User: My target is a bacterial four helix bundle protein: MKLDEFGALIKANELFDLVVEDILALERSFGIRRLADQQVGTADFIAANIEEGYGRGSQRVYAQFLIIARGSAQETKGPYGRMKHWFSAEKIEARQSLCDEIIGILTATITTLKSK

The starting design is an antibody Fv: VH: QVQLVQSGAEVKKPGASVKVSCKASGYTFFDATLHWVRQAPGQGLEWMGRIPLDIGETKYAPRLQDRVTMTRDTSTSTVYMELSSLRSEDTAVYYCARTGRPRDFYWGQGTTVTVSS VL: DVVMTQSPLSLPVTLGQPASISCKSSQSLFSNKDINVLNWFQQRPGQSPRRLIYWGSRRSSGVPDRFSGSGSGTDFTLKISRVEAEDVGVYYCMQGLEVPNTFGQGTRLEIK

Here is the predicted structure of the unmutated complex.
Amino acid sequence: MKLDEFGALIKANELFDLVVEDILALERSFGIRRLADQQVGTADFIAANIEEGYGRGSQRVYAQFLIIARGSAQETKGPYGRMKHWFSAEKIEARQSLCDEIIGILTATITTLKSK
Amino acid sequence: QVQLVQSGAEVKKPGASVKVSCKASGYTFFDATLHWVRQAPGQGLEWMGRIPLDIGETKYAPRLQDRVTMTRDTSTSTVYMELSSLRSEDTAVYYCARTGRPRDFYWGQGTTVTVSS
Amino acid sequence: DVVMTQSPLSLPVTLGQPASISCKSSQSLFSNKDINVLNWFQQRPGQSPRRLIYWGSRRSSGVPDRFSGSGSGTDFTLKISRVEAEDVGVYYCMQGLEVPNTFGQGTRLEIK
Repeated sequence: MKLDEFGALIKANELFDLVVEDILALERSFGIRRLADQQVGTADFIAANIEEGYGRGSQRVYAQFLIIARGSAQETKGPYGRMKHWFSAEKIEARQSLCDEIIGILTATITTLKSK
Repeated sequence: QVQLVQSGAEVKKPGASVKVSCKASGYTFFDATLHWVRQAPGQGLEWMGRIPLDIGETKYAPRLQDRVTMTRDTSTSTVYMELSSLRSEDTAVYYCARTGRPRDFYWGQGTTVTVSS
Repeated sequence: DVVMTQSPLSLPVTLGQPASISCKSSQSLFSNKDINVLNWFQQRPGQSPRRLIYWGSRRSSGVPDRFSGSGSGTDFTLKISRVEAEDVGVYYCMQGLEVPNTFGQGTRLEIK
């Protein structure tokens, strides 16, 4: 499978862009800046780990990096649930749903890679 | 595909108000911020303000703040820009522009507003 | 307000040759990571603007890869690797970090 066709990477790049847009929309609010900066980093790390695992060239190593990427997707998802004072429930649900889609694709891919 | 369709051209006298509409279709309403940008004849682009279509504060350019109001109607997916106390220098093409996903940025076709006595 | 200064303001280019447009901001546009909140727009004659580049270096959907953006902080560049006839128009940079958002003066690109 070509990397640019991998659904998890496509969605991870989309999620990163949405996270950045969400963070840019925030006013300077007391206490949110550190969480906002961390959110951009954890979202970026999803795609970064998928890309690095692909570049290593072995299915076993690829699966290990996908497990790390899945962890980053979970770390991106969680904080959105605590942002209800800054974002609507609809936006939070959309972001968390996108994280869940990524987690689902990565989980299926890890299972496939480990079965070989 | 997102499409932004604006109301038709307007001719106004100084001191009047104008209300331009921008109707959006395609993407989910809450994932957008809609901007208004105007362009006087032969001139560059001037940002007038933005209205988030989710939770968030509408922001106006300070020099227009006392004359511009942006509102939204979620039931019709339409945003309005009203500019009051019109002057001849308000003659311009008024554009709405919408962020969707960050890779996607859409502009309306423009609405010509002419202010003349 | 953040002042955006473009150069050149007029850019005649031979078809097929590269073009480069500079944009400087009066304040840093850096936000987080590699994100600089700087957009490039193209306005063809008689048309609405179209975004080419967002966040300093990312291409918008459907934009040919001959367009590229670079720079960070206060200094940004739009490059066209090989100018085509349809590239005629005015190019604007815009910062989206501070309110009010502000545009550069525009650069008119023409085929000579």

How does it sit on the target?

Advisor: The light chain (LC) covers a hydrophobic helical patch at target F16, V20 and L24, with salt bridges to target D17 and D44 nearby. The heavy chain (HC) reaches target S88, E90, K91 and R95, while its third loop lies against target E14, D17 and L18. Antibody residues carry an HC or LC label and are numbered sequentially along each chain. All structures and outcomes here are computed predictions, with no binding measurements behind them.

User: What does D to G at position 54 of HC do?

Advisor: Predicted affinity is lower than for the start, which remains the reference, meaning the best design so far. HC D54, in CDR-H2, hydrogen bonds to target S88 and forms a salt bridge with target K91. Glycine has no side chain to do either, which probably explains the drop, though the variant has no reliable pose to inspect.

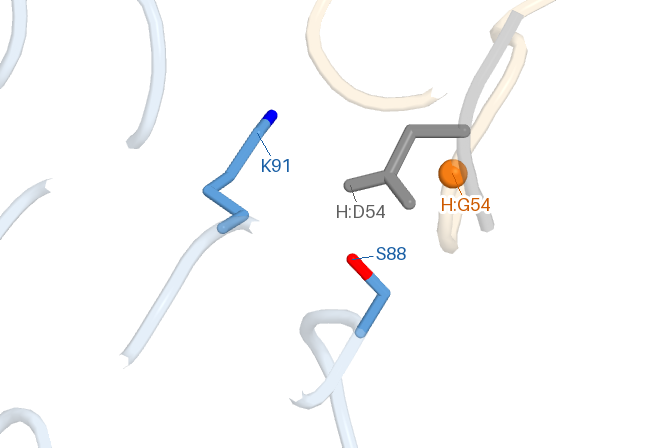
HC D to G at position 54, with the old side chain gray, the new residue orange, and target S88 and K91 blue. In every panel, a dashed line is a polar contact in that particular model; some don't hold up in repeat predictions, and the text doesn't count them.

User: And W to K at position 55 of LC?

Advisor: This mutation lowers predicted affinity. LC W55, in CDR-L2, rests against target D17, V20 and L24. Lysine could in principle pair with the aspartate, but its thin, flexible chain may be a poor substitute for the broad ring. Its own placement is uncertain.

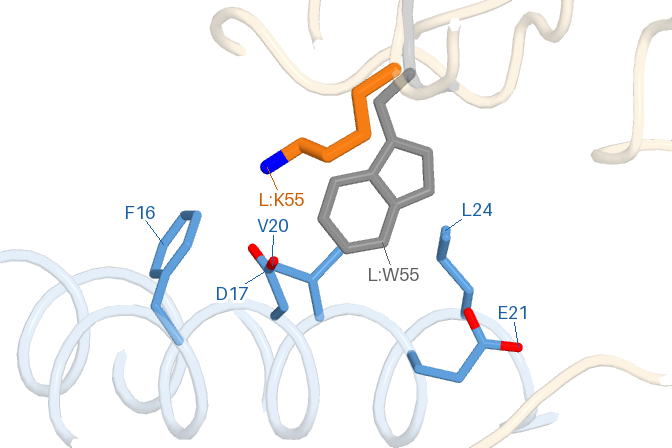
LC W to K at position 55, overlaid on the reference pose near target D17, V20 and L24.

User: What about R to H at position 58 of LC?

Advisor: The result is lower predicted affinity. LC R58, also in CDR-L2, lies against target F16 and pairs with target D17. Histidine is shorter and mostly neutral, so it may cost this loop its charge pairing with the aspartate. No dependable pose emerges to confirm that.

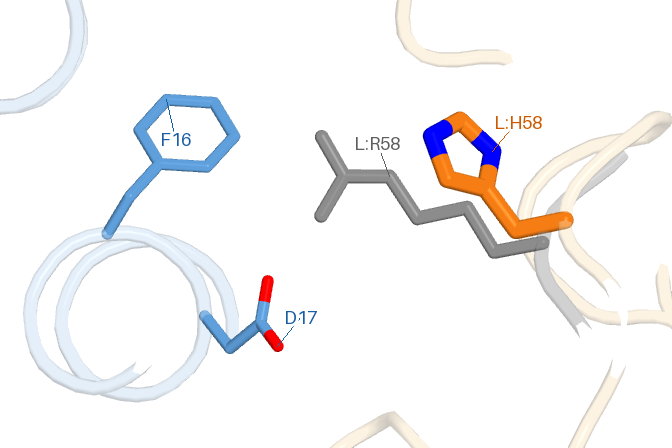
LC R to H at position 58, beside target F16 and D17.

User: How does K to Y at position 33 of LC fare?

Advisor: It comes out lower in predicted affinity. LC K33, in CDR-L1, sits against target D44 in a salt bridge. Tyrosine lacks the positive charge, a plausible cause, although the prediction cannot place the variant with confidence.

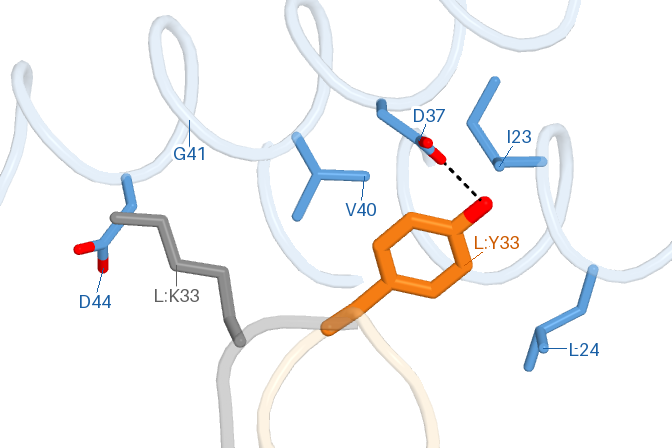
LC K to Y at position 33, near target V40, G41 and D44.

User: What happens with F to M at position 30 of HC?

Advisor: Predicted affinity falls. HC F30, in CDR-H1, leans on target E90 and K91, whose side chains offer nonpolar stems beneath their charged tips. A flat ring may cover these better than flexible methionine, whose contacts remain unresolved.

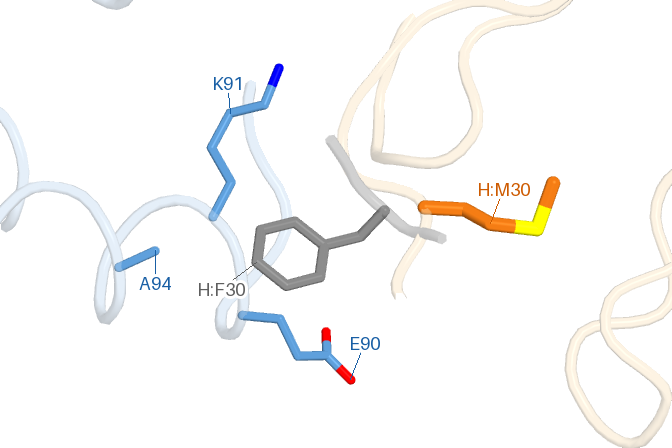
HC F to M at position 30, with target E90, K91 and A94.

User: This round combines HC R to N at position 101, HC R to P at position 103 and LC N to Y at position 101. What follows?

Advisor: Together they give lower predicted affinity, so the start is still the reference. In CDR-H3, HC R101 forms a salt bridge with target E14 and HC R103 grazes target D17. LC N101, in CDR-L3, has no consistent contact. Removing positive charge near acidic residues could hurt, as could a proline reshaping the loop, but the pose is unreliable and no mutation can be singled out.

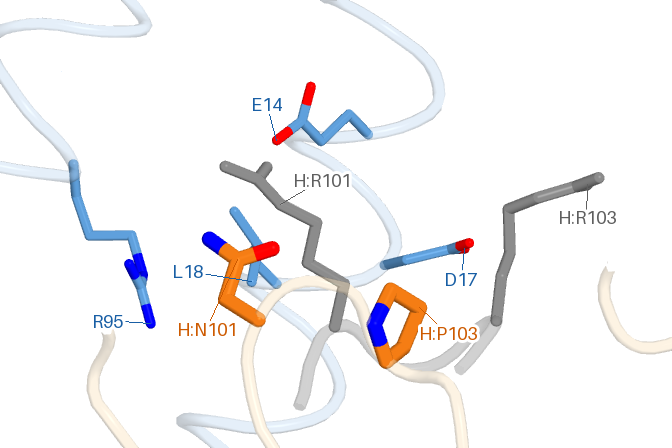
HC R to N at position 101 and R to P at position 103, overlaid on the reference pose near target E14, D17 and L18.

User: And N to I at position 32 of LC?

Advisor: Predicted affinity is about the same, and the mutation is not kept. LC N32, in CDR-L1, hydrogen bonds to target D37 and touches target V40. Isoleucine gives up the bond and lies against target I23 and V40, apparently an even trade of polar for hydrophobic contact.

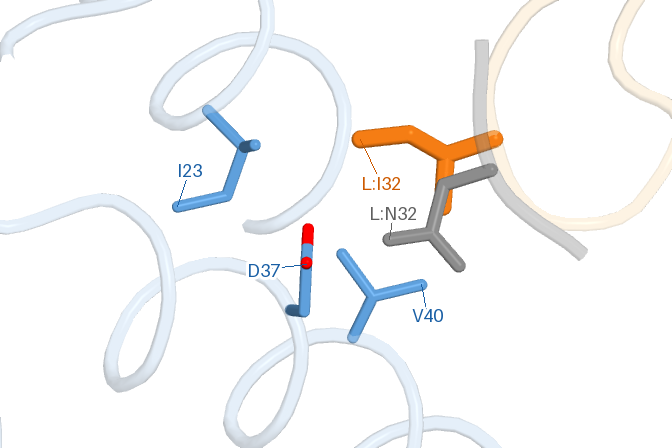
LC N to I at position 32, with target I23, D37 and V40.

User: What does P to N at position 52 of HC do?

Advisor: It gives higher predicted affinity and becomes the reference. HC P52, in CDR-H2, has no stable contact, and asparagine only brushes target A25. Meanwhile LC Y54 loses its hydrogen bond to target D17, and LC R58 leaves target F16. These contacts do not explain the gain; perhaps replacing proline lets the loop settle differently.

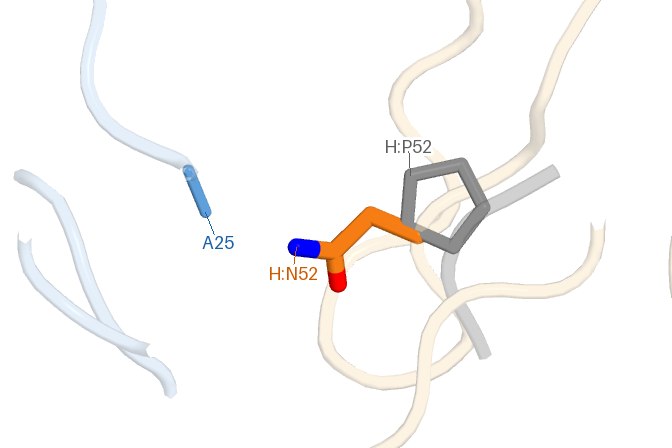
HC P to N at position 52, beside target A25.

User: How about S to F at position 31 of LC?

Advisor: Predicted affinity is higher, and this mutation is carried forward too. LC S31, in CDR-L1, hardly reaches target L24, whereas phenylalanine nestles against target V20, I23 and L24. Covering that hydrophobic helix face probably outweighs the accompanying loss of the salt bridge between HC K59 and target E27.

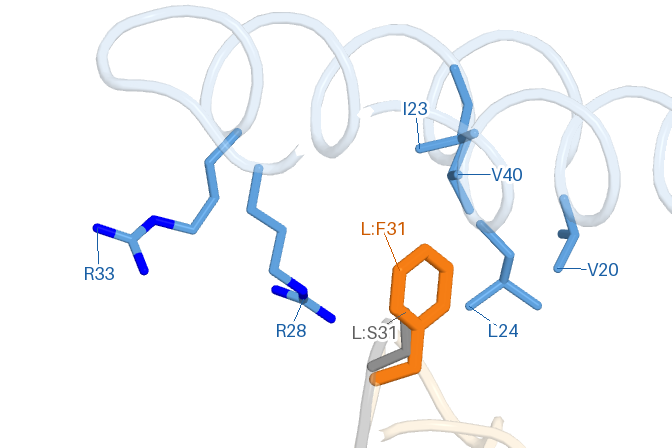
LC S to F at position 31, with target V20, I23 and L24.

User: What if LC takes N to Y at position 32, W to R at position 55 and R to I at position 58?

Advisor: The combination has higher predicted affinity and is the new reference. LC N32 touches only target V40 at this stage, while tyrosine spreads over target F16, V40, G41 and D44 and hydrogen bonds to that aspartate. LC W55 rests on target D17 and V20. Arginine keeps the valine contact, forms salt bridges with target D17 and E21, and hydrogen bonds to the backbone of the former. LC I58 makes no lasting contact, so the pairing with target D17 effectively moves from LC position 58 to 55.

Elsewhere, HC I55 gains contact with target S88, LC F31 with target V40 and LC L97 with target R28, while LC K33 sits less snugly on target D44. Tyrosine and arginine seem suited to this mixed hydrophobic and acidic surface, but their separate contributions are unknown.

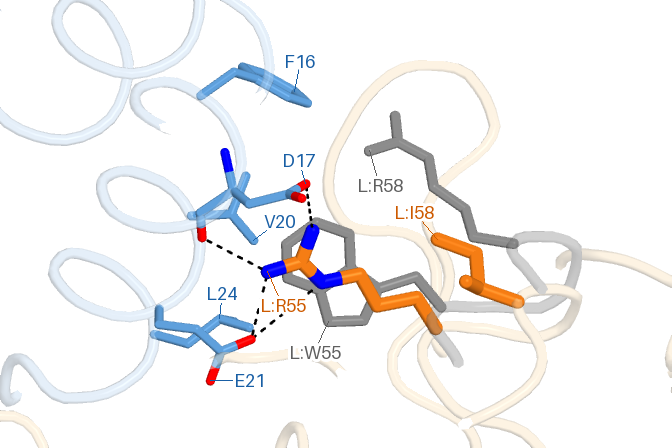
LC W to R at position 55 and R to I at position 58, near target D17, V20 and E21.

User: What comes of HC R to Q at position 101, HC F to E at position 105 and LC R to W at position 55?

Advisor: There is little change in predicted affinity, so the reference stands. Neither CDR-H3 position holds a steady contact before or after. Tryptophan at LC 55 lies on target D17 and V20 without arginine's polar bonds. HC F30 also leaves target E90 and K91, and HC P102 leaves target L18. The contacts do not explain why these losses are tolerated, and the result cautions against crediting LC R55 alone for the previous round.

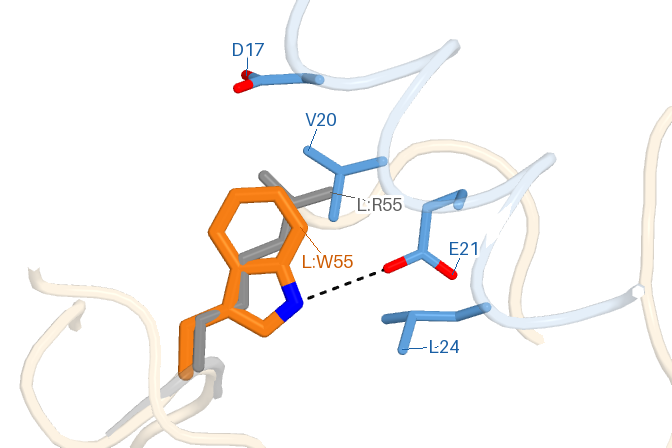
LC R to W at position 55, with target D17, V20, E21 and L24.

User: And T to L at position 33 of HC?

Advisor: Predicted affinity stays roughly level, and threonine is retained. HC T33, in CDR-H1, has no regular partner, while leucine reaches target A25. That gain may be offset as HC I55 loses target S88 and LC L97 loses target R28.

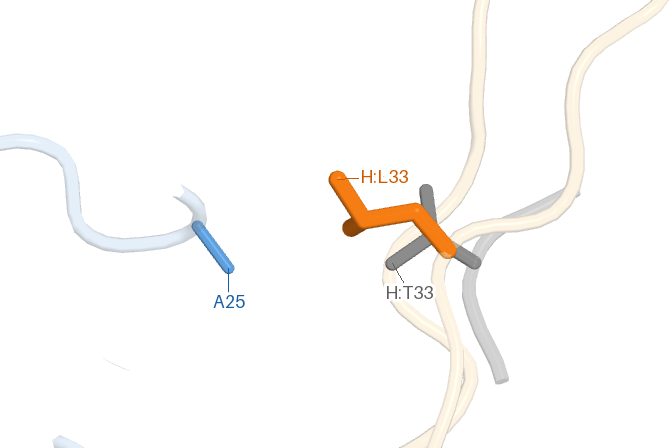
HC T to L at position 33, beside target A25.

User: How does a round with HC D to N at position 31, HC E to I at position 57 and LC I to R at position 58 compare?

Advisor: Its predicted affinity is lower than the reference's. HC D31, in CDR-H1, forms salt bridges with target K91 and R95 despite lying near acidic target D22; neutral asparagine only skims target E90 and K91. Isoleucine removes the like-charge encounter between HC E57 and target E27 but finds no partner, and LC R58 scarcely meets target D17. HC F30 also loses target E90 and K91, and HC I55 loses target F87. The lost salt bridges and packing plausibly outweigh any relief from repulsion.

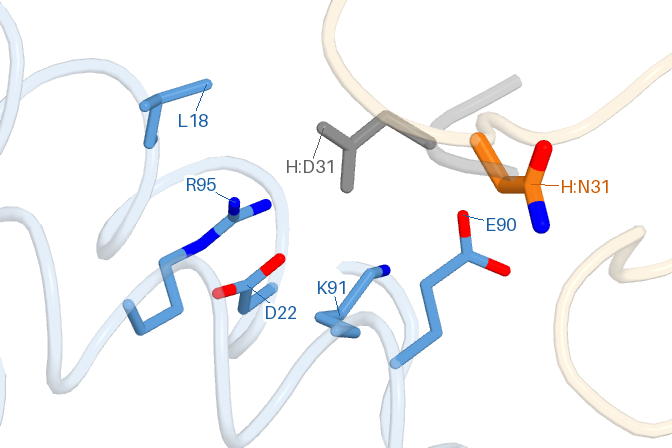
HC D to N at position 31, near target D22, K91 and R95.

User: What about HC F to L at position 30, HC D to G at position 31 and LC Y to I at position 32?

Advisor: Predicted affinity is far lower. HC F30 covers target E90, K91 and A94, whereas leucine just grazes the glutamate. HC G31 keeps only faint contact with target K91 and R95 in place of salt bridges. LC I32 touches target D37 and V40, without tyrosine's hydrogen bond or breadth. LC K33 settles back against target D44, but HC I55 loses target S88 and LC F31 loses target V20 and V40. Disturbing both chains at once may explain the size of the drop.

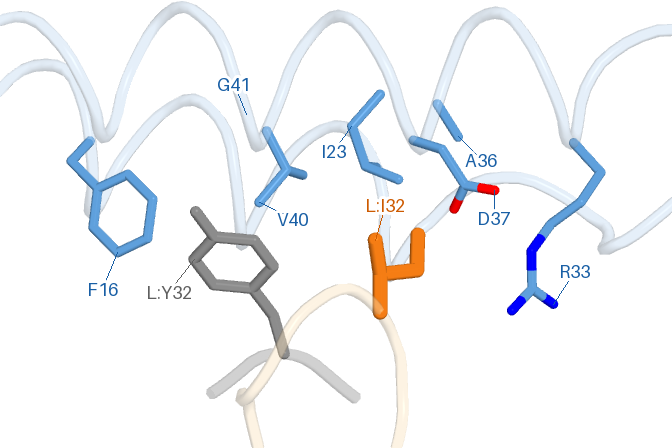
LC Y to I at position 32, near target F16, D37, V40 and G41.

User: And in HC, F to L at position 30, D to T at position 31 and D to E at position 54?

Advisor: This set lowers predicted affinity and is not kept. HC L30 trades the ring's packing for a glancing touch on target S88, and HC T31 brushes target E90 and K91 with no salt bridges. HC E54 still lies against target S88 and pairs with target K91, but lacks aspartate's hydrogen bonds to the serine's side chain and backbone, perhaps because it is too long. LC L97 also loses target R28. The blame cannot be divided among the mutations.

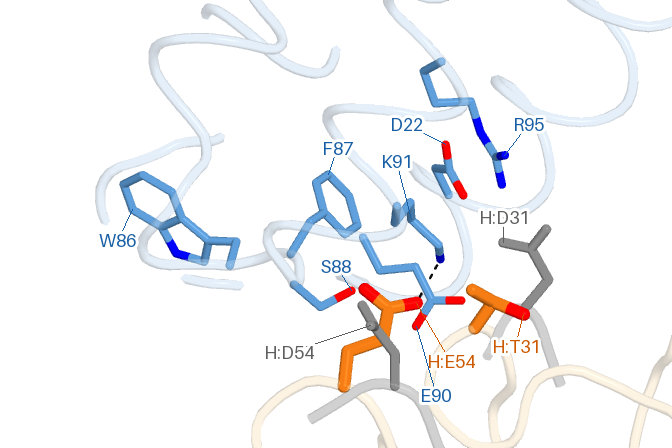
HC D to E at position 54 and D to T at position 31, near target S88, K91 and R95.

User: Which design ranks best overall?

Advisor: The one carrying HC N52 with LC F31, Y32, R55 and I58, whose predicted affinity is far higher than the start's and whose interface is confidently modelled: VH: QVQLVQSGAEVKKPGASVKVSCKASGYTFFDATLHWVRQAPGQGLEWMGRINLDIGETKYAPRLQDRVTMTRDTSTSTVYMELSSLRSEDTAVYYCARTGRPRDFYWGQGTTVTVSS VL: DVVMTQSPLSLPVTLGQPASISCKSSQSLFFYKDINVLNWFQQRPGQSPRRLIYRGSIRSSGVPDRFSGSGSGTDFTLKISRVEAEDVGVYYCMQGLEVPNTFGQGTRLEIK

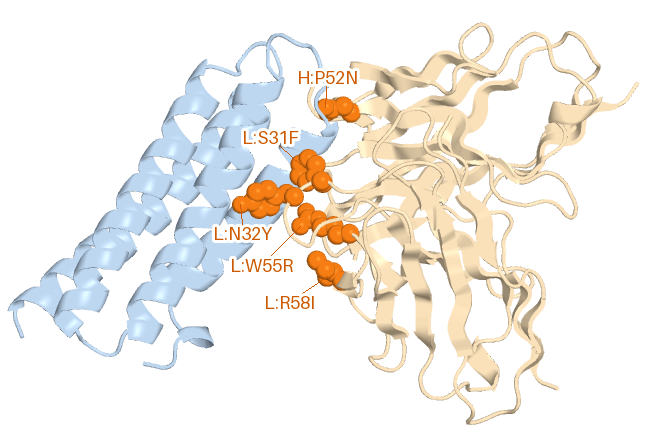
The whole complex, with the target pale blue, the binder pale orange and side chains that differ from the start as orange spheres.

User: So what does this target want from a binder?

Advisor: The predictions favor an aromatic ring at LC 31 over target V20, I23 and L24, and a positive charge at LC 33 for target D44. They favor tyrosine at LC 32 and arginine at LC 55, facing target D44 and D17 respectively, though that evidence comes from combined mutations and tryptophan at LC 55 also appears workable.

On HC, they favor phenylalanine at 30 and aspartates at 31 and 54, engaging the target stretch from S88 to R95, plus asparagine over proline at 52 for unclear reasons. They argue against neutralizing those aspartates, swapping the HC 30 ring for an aliphatic chain, or assuming that any positive residue will serve at LC 55, where lysine lowers predicted affinity.